A binder for this site has to hold a shallow mix of chemistries: an arginine near the end of a helix, exposed backbone in the neighbouring loop, and a patch of aliphatic side chains bordered by acids. Greasy surface needs covering, while any polar group stripped of water needs a new partner. The target is an AMP-binding protein from Nocardia, possibly just one domain of it, and the binder is a 123-residue nanobody.

Target sequence: ARVNRLARTLIARGVGPEDRVALALRRGVDLVVAMYAVARAGGAYVPVDPDQAAERTDYILRTAAPVLVLTDRATGFTSDIAPVLAVDGAEVAVTPPAPVTDADRL

Starting nanobody: QVQLVESGGGLVQAGGSLRLSCAASGRTDLIFTMGWFRQAPGKERESVAAIDFSGGTKHYADSVKGRFTISRDNSKNTVYLQMNSLKPEDTAVYYCAASFRVRAWLIEEFDYWGQGTQVTVSS

In silico complex, binder last:
Amino acid sequence: ARVNRLARTLIARGVGPEDRVALALRRGVDLVVAMYAVARAGGAYVPVDPDQAAERTDYILRTAAPVLVLTDRATGFTSDIAPVLAVDGAEVAVTPPAPVTDADRL
Amino acid sequence: QVQLVESGGGLVQAGGSLRLSCAASGRTDLIFTMGWFRQAPGKERESVAAIDFSGGTKHYADSVKGRFTISRDNSKNTVYLQMNSLKPEDTAVYYCAASFRVRAWLIEEFDYWGQGTQVTVSS
Repeated sequence: ARVNRLARTLIARGVGPEDRVALALRRGVDLVVAMYAVARAGGAYVPVDPDQAAERTDYILRTAAPVLVLTDRATGFTSDIAPVLAVDGAEVAVTPPAPVTDADRL
Repeated sequence: QVQLVESGGGLVQAGGSLRLSCAASGRTDLIFTMGWFRQAPGKERESVAAIDFSGGTKHYADSVKGRFTISRDNSKNTVYLQMNSLKPEDTAVYYCAASFRVRAWLIEEFDYWGQGTQVTVSS
């Protein structure tokens, strides 16, 4: 259910097959959910270690040029380079968990 | 949820410049793309410029390319439109718009709208 909710949120934001989504998450369930959700939405994920210095994370974000960054409330990653969504935020929680179809990805 | 307030409109001579600002407030975490539209008397509202969150992707209507520049300051939740070499044809009400989409250009892709600011270019 969490994977489908997050995938539908990404699709609603316009994430598509040629887009990268950065994952600024610590190892755990939220990271796994994010990896599957990005793939299910049709995009490609880029891992970012949220505990590295801002100079390093900024460099990765500028280079990868993701359309958005996924974090969670516990990690609390922020950025001026790309917009940030929390995988456990209210927007995702209220999104329907229905399975993503090929038509949804267009 | 999101309020957009435009400023900087006014009367200017042809060839002159104006800078429009639009401050966003409320649920600004929802905003990914911002843009400017305009509506001249008797015409439909049309896209003028759009800018993604990072400022890395900017889009302009052909009629304003080279004369107008869109920019944003995410620390202030503000988008700007620098309008140079103004022509009487640029006379319109200019509207700030915001979208929750990672990319937006067409009027139906924007979710929030300002009240508009009048720009009048005299010949």

All structures and outcomes here are computed, so each verdict reflects a predicted interface and no laboratory measurement. Numbering runs sequentially along each chain, without an antibody scheme.

In the starting model, the nanobody's L30 (CDR1), F100 and V102 (both CDR3) hydrogen-bond through their backbones to target R13. Its F32 (CDR1) and F53 (CDR2) lie against the surface around target P83, and its R103 (CDR3) forms a salt bridge with target D19. Each design mutates the running best and is compared with it.

## Design 1: S54M and F100D

S54M with F100D is a large predicted loss. In CDR2, S54 only grazes target I81, and methionine adds bulk there. Aspartate replaces the F100 ring that rests against target R13. The variant cannot be placed reliably, so its contacts don't reveal which mutation matters.

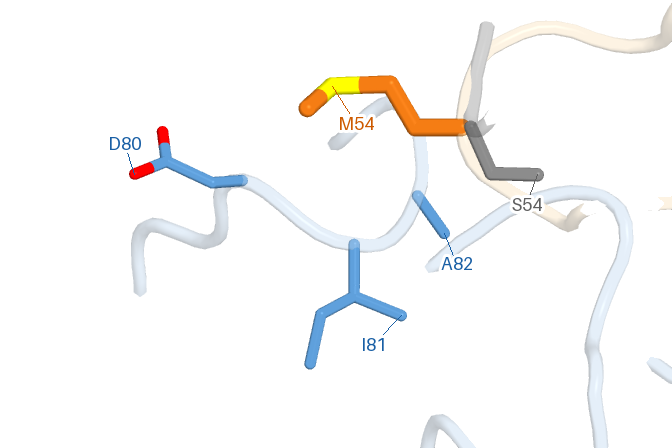
S54M near target D80, I81 and A82, with the old side chain gray, the new one orange and target residues blue. Here and below, any dashes link polar atoms that lie close in one sampled model; some don't hold up in repeat predictions, and the text doesn't count them.

## Design 2: F32S and F100W

With F32S and F100W, the nanobody is expected to be a much weaker binder. F32 spans target R13, L68, P83 and L85, a surface that a small, polar serine probably cannot cover. No dependable pose emerges, and the larger ring at 100 may also contribute.

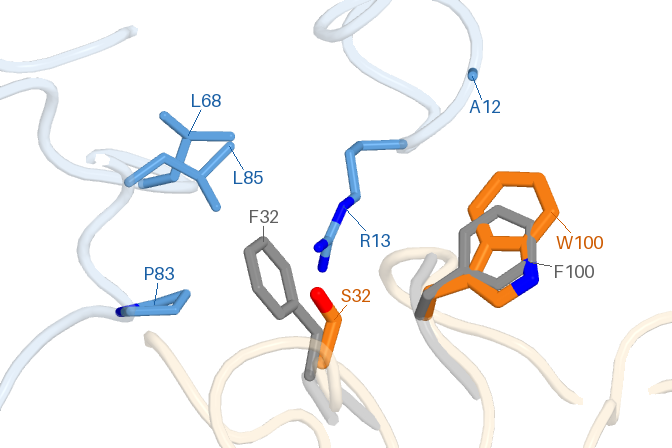
F32S and F100W laid onto the earlier pose, beside target R13, L68, P83 and L85.

## Design 3: L30R and F32D

Pairing L30R with F32D brings a steep predicted loss, with no trustworthy complex. Aspartate at 32 would put a charge against the target's hydrophobic patch, and arginine at 30 would bring positive charge near target R13. Either could be costly.

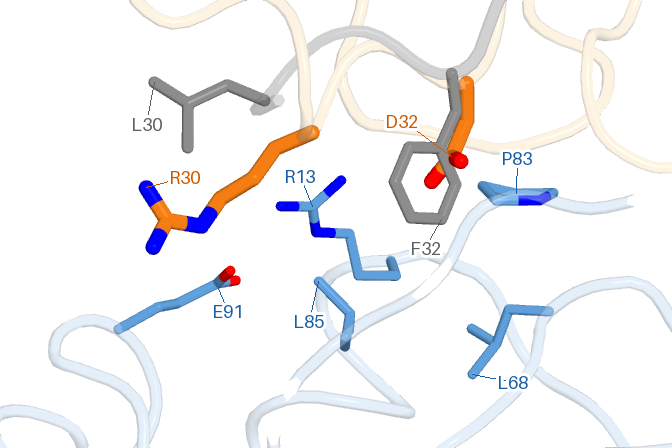
L30R and F32D overlaid on the earlier pose, with target R13, L68, P83 and E91.

## Design 4: F53V and R103K

F53V plus R103K leaves predicted binding about the same. F53 covers target D80 through P83, whereas valine reaches only P83. Lysine keeps the salt bridge to target D19 and touches V67, but gives up arginine's hydrogen bond to the G14 backbone.

The pose shifts. Binder D52 now meets target P83, and binder S54 touches D80 and hydrogen-bonds to the I81 backbone. Meanwhile F32 leaves target L85, and V102 loses its side-on contact with R13. The new CDR2 contacts plausibly offset the losses. The starting design remains the running best.

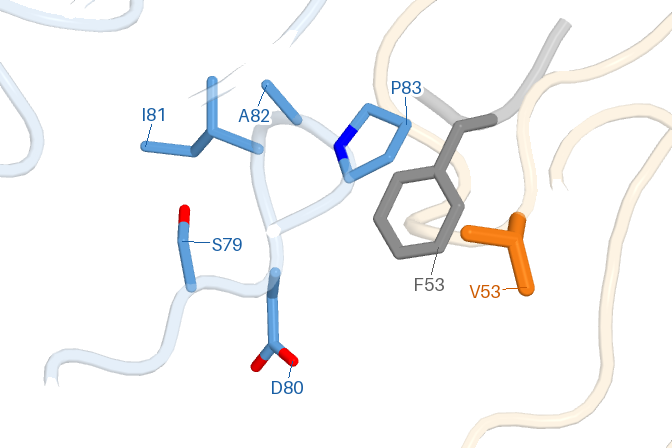
F53V beside the target loop from S79 to P83.

## Design 5: F100V and V102I

Little change is predicted for F100V and V102I. Valine at 100 keeps both the backbone hydrogen bond and the close contact with target R13, suggesting that a ring is dispensable here. Isoleucine preserves V102's backbone pairing with R13 and its contacts with target R13, G14 and V67, and also reaches V15. That brings no net benefit, and neither mutation is kept.

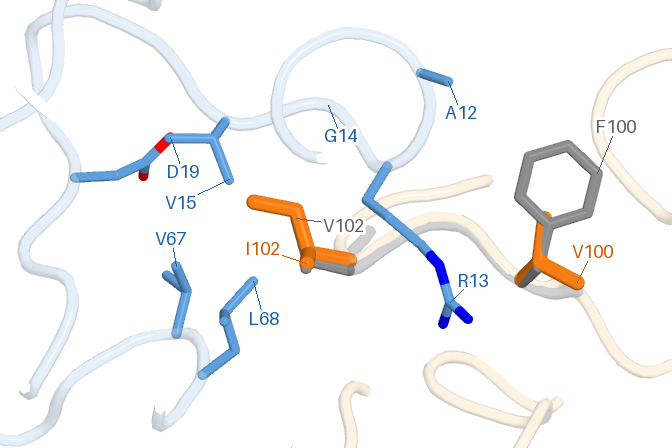
F100V and V102I with target R13, G14, V15 and V67.

## Design 6: L30S and W105Y

The L30S, W105Y design is expected to bind about as well as the running best. Serine makes the same hydrogen bond to target R13 as leucine, which makes sense for a bond formed by the binder's backbone. At 105 in CDR3, neither ring touches the target consistently. The pair is not carried forward.

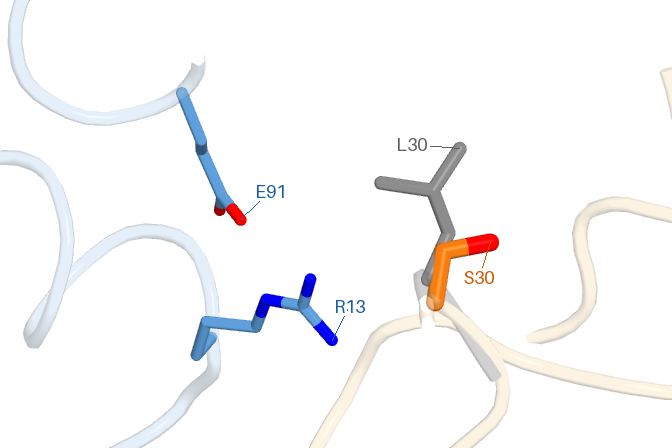
L30S near target R13 and E91.

## Design 7: F32I and F53Y

F32I together with F53Y gives a large predicted loss and no reliable placement. Both look conservative, but branched isoleucine lacks the flat face that F32 presents to the target's hydrophobic patch, and tyrosine adds a hydroxyl that must fit near the D80 to P83 loop. Shape may matter as much as hydrophobicity.

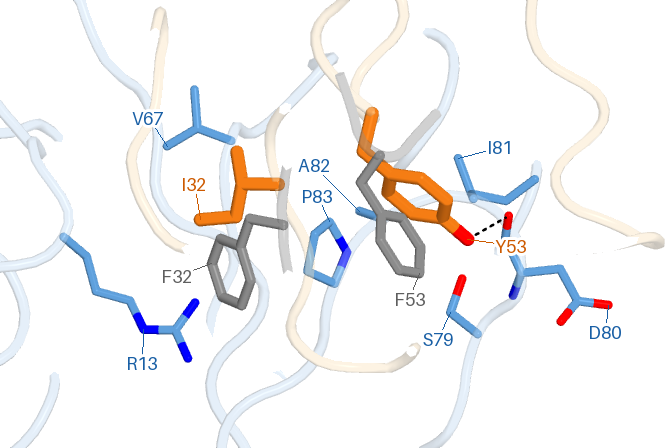
F32I and F53Y with target R13, V67 and S79 to P83.

## Design 8: F53V and F100D

Combining F53V and F100D is expected to make a far weaker binder. The rings covering the target's P83 loop and R13 disappear together, and no convincing pose remains. F53V is tolerated alongside R103K in design 4, so its effect may depend on what else changes.

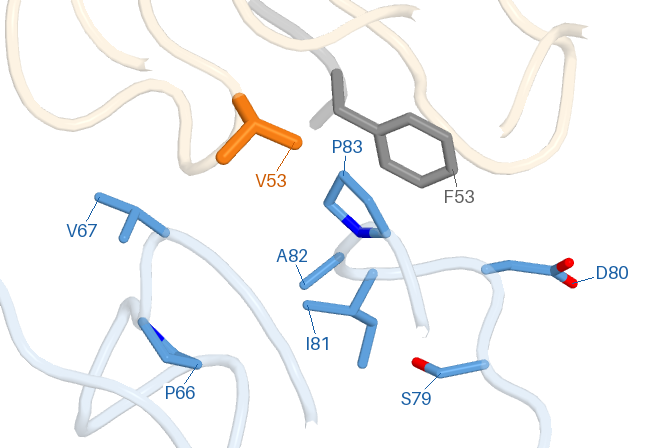
F53V with target V67 and the S79 to P83 loop.

## Design 9: S54Y and F100E

A heavy predicted loss follows S54Y and F100E. Tyrosine might crowd the edge of the interface, where S54 just brushes target I81, while glutamate replaces the ring against target R13. Without a credible pose, these effects cannot be separated.

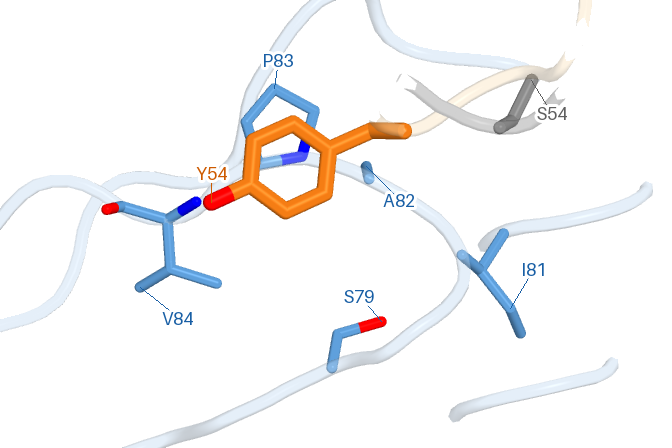
S54Y placed on the earlier pose, near target I81, A82 and P83.

## Design 10: F53L and V102E

F53L with V102E is expected to bind much more weakly, and its placement is uncertain. V102 sits against target G14 and V67 while pairing its backbone with R13. Glutamate would probably have to shed water to fit there. Leucine may also cover the target's P83 loop less well than F53.

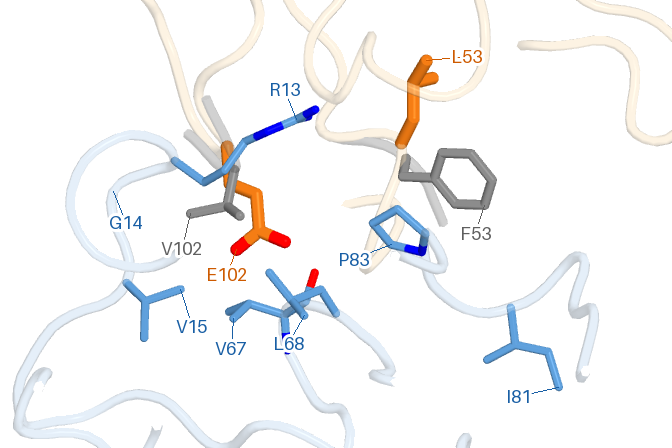
F53L and V102E superimposed on the earlier pose, with target R13, G14, V67 and P83.

## Design 11: F100D and D111Q

F100D and D111Q produce a predicted gain. D100 still rests against target R13, though without F100's backbone hydrogen bond, and CDR3 position 111 has no lasting target contact before or after. Binder R101 gains a hydrogen bond to the target's A12 backbone, while L30 loses its bond to R13 and F32 leaves L85.

These contacts don't fully explain the gain. Aspartate may suit the positive surroundings of R13, although no salt bridge appears, and D111Q offsets the added negative charge. Since F100D also occurs in designs 1 and 8, its partner mutation seems to matter. This pair becomes the running best.

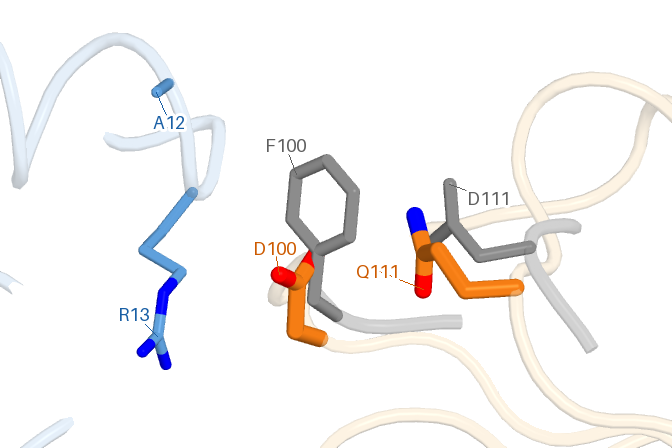
F100D and D111Q, with target A12 and R13.

## Design 12: F32V and F53A

Against the new running best, F32V and F53A amount to a large predicted loss. F32 covers target R13, L68 and P83, and F53 covers D80 through P83. Shrinking both likely removes much of the hydrophobic interface, and the variant finds no dependable pose.

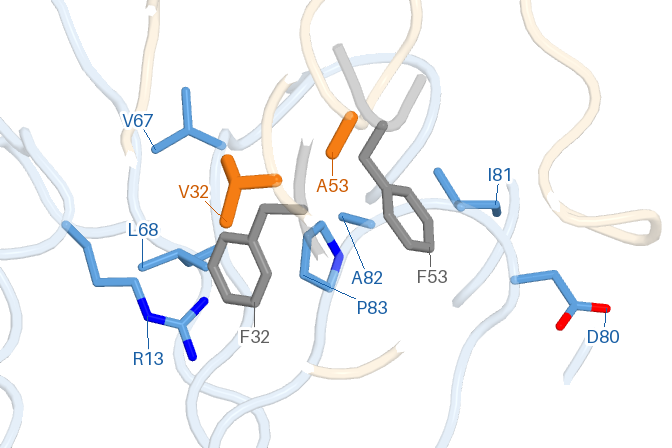
F32V and F53A with target R13, L68 and D80 to P83.

## Design 13: L30Y and R101S

The nanobody carrying L30Y and R101S is expected to be a much weaker binder, with no reliable pose. R101 lies along target R13 and hydrogen-bonds to the A12 backbone, and serine is probably too short to do the same. L30 only skims target E91, though a bulky tyrosine could still interfere.

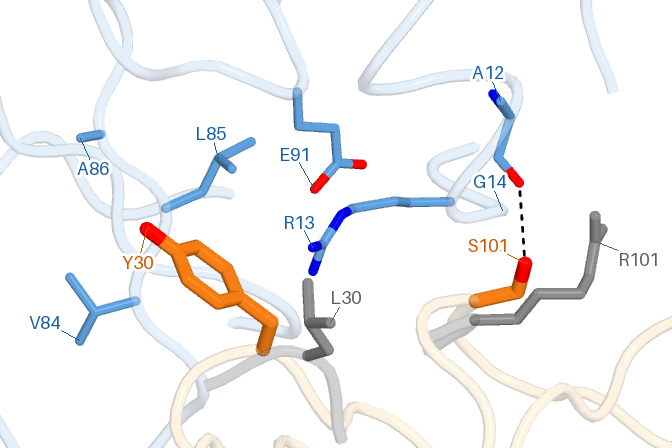
L30Y and R101S with target A12, R13, L85 and E91.

## Design 14: F53A and V102K

For F53A with V102K, the predicted loss is severe and the complex poorly defined. Alanine removes the ring from the target's P83 loop, and lysine puts a long, positive side chain beside target R13 and V67. Both charges tried at 102 fare badly, but each comes with a mutation at 53, so the blame is uncertain.

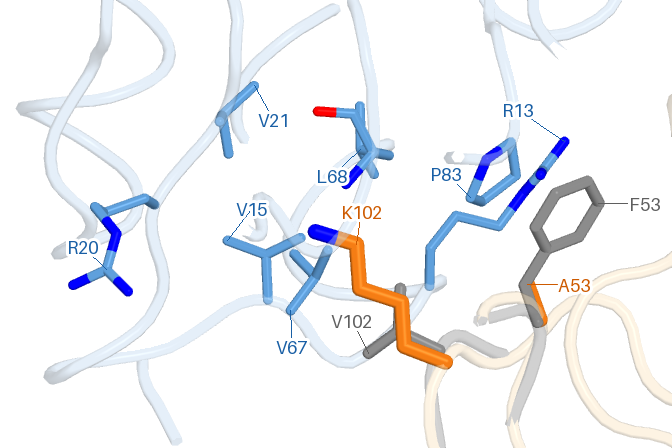
F53A and V102K laid onto the earlier pose, near target R13, V67, L68 and P83.

## Design 15: T28P and W105Y

T28P with W105Y is expected to give a stronger binder. Neither position holds a steady target contact before or after, so the effect looks indirect. Binder D29 and D100 gain backbone hydrogen bonds to target R13, and framework N74 comes against target D80.

Proline restricts backbone motion and may settle CDR1 so that D29 faces R13. W105Y also appears in the neutral design 6, but with a different partner and background, so the credit stays with the pair. Both mutations join the running best.

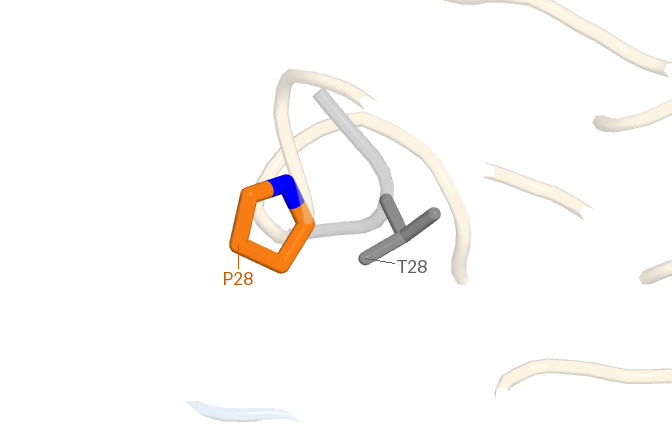
T28P, with no target residue close enough to draw.

## Design 16: K58R and E108G

K58R and E108G result in a predicted loss. Neither CDR2 position 58 nor CDR3 position 108 contacts the target steadily in either version, yet binder D29 loses its backbone hydrogen bond to target R13. Glycine might loosen CDR3, but the contacts don't establish the cause. The running best is unchanged.

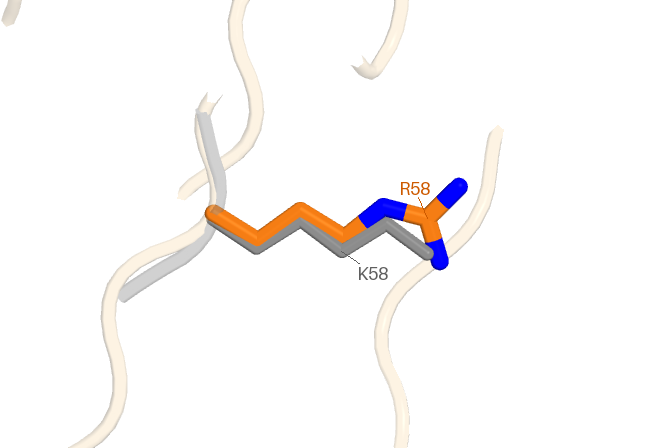
K58R, which has no target residue near enough to show.

## Design 17: L30I and R101V

With L30I and R101V, a far weaker binder is expected, and no pose can be trusted. L30 makes only glancing contact with target R13 and E91, so isoleucine seems a mild change. Valine cannot offer arginine's reach or hydrogen-bond donors toward the target's A12 backbone. Together with design 13, this points toward R101, although both designs also alter 30.

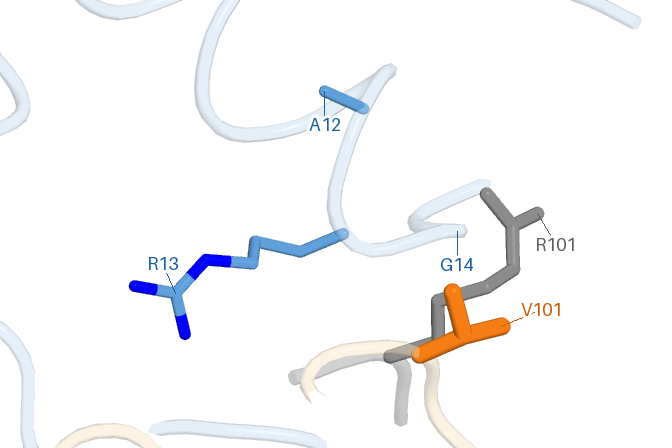
L30I and R101V are this design's mutations, with R101V shown on the earlier pose near target A12, R13 and G14.

## What the target asks of a binder

The overall best is design 15, which carries T28P, F100D, W105Y and D111Q. It has a confidently modelled interface and is expected to be a much stronger binder than the start.

Final nanobody: QVQLVESGGGLVQAGGSLRLSCAASGRPDLIFTMGWFRQAPGKERESVAAIDFSGGTKHYADSVKGRFTISRDNSKNTVYLQMNSLKPEDTAVYYCAASDRVRAYLIEEFQYWGQGTQVTVSS

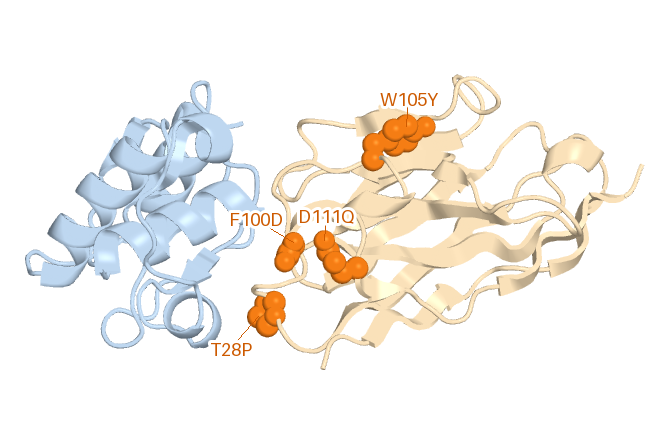
The final complex, with the target pale blue, the binder pale orange and side chains that differ from the start as orange spheres.

The predictions favor surrounding target R13 with backbone hydrogen bonds, here from binder D29, D100 and V102. In CDR3, they favor arginine at 101 to reach the target's A12 backbone, a compact hydrophobic residue such as valine or isoleucine at 102, and a positive side chain at 103 for target D19. Position 100 accepts phenylalanine, valine or aspartate, depending on the accompanying mutations. Binder D29 and D100 both sit near target E91, so further negative charge there deserves caution.

Around target P83, the predictions favor phenylalanine at binder positions 32 and 53, with framework N74 hydrogen-bonding to the nearby D80 backbone. Every design that replaces F32 is a large predicted loss, while 53 tolerates valine only in a shifted pose. Since mutations come in pairs, these preferences are inferences. The changes they suggest avoiding are replacing F32, shortening R101, putting charge at 102 and adding bulk at 54. Positions without direct contacts still merit attention, as both predicted gains include mutations there.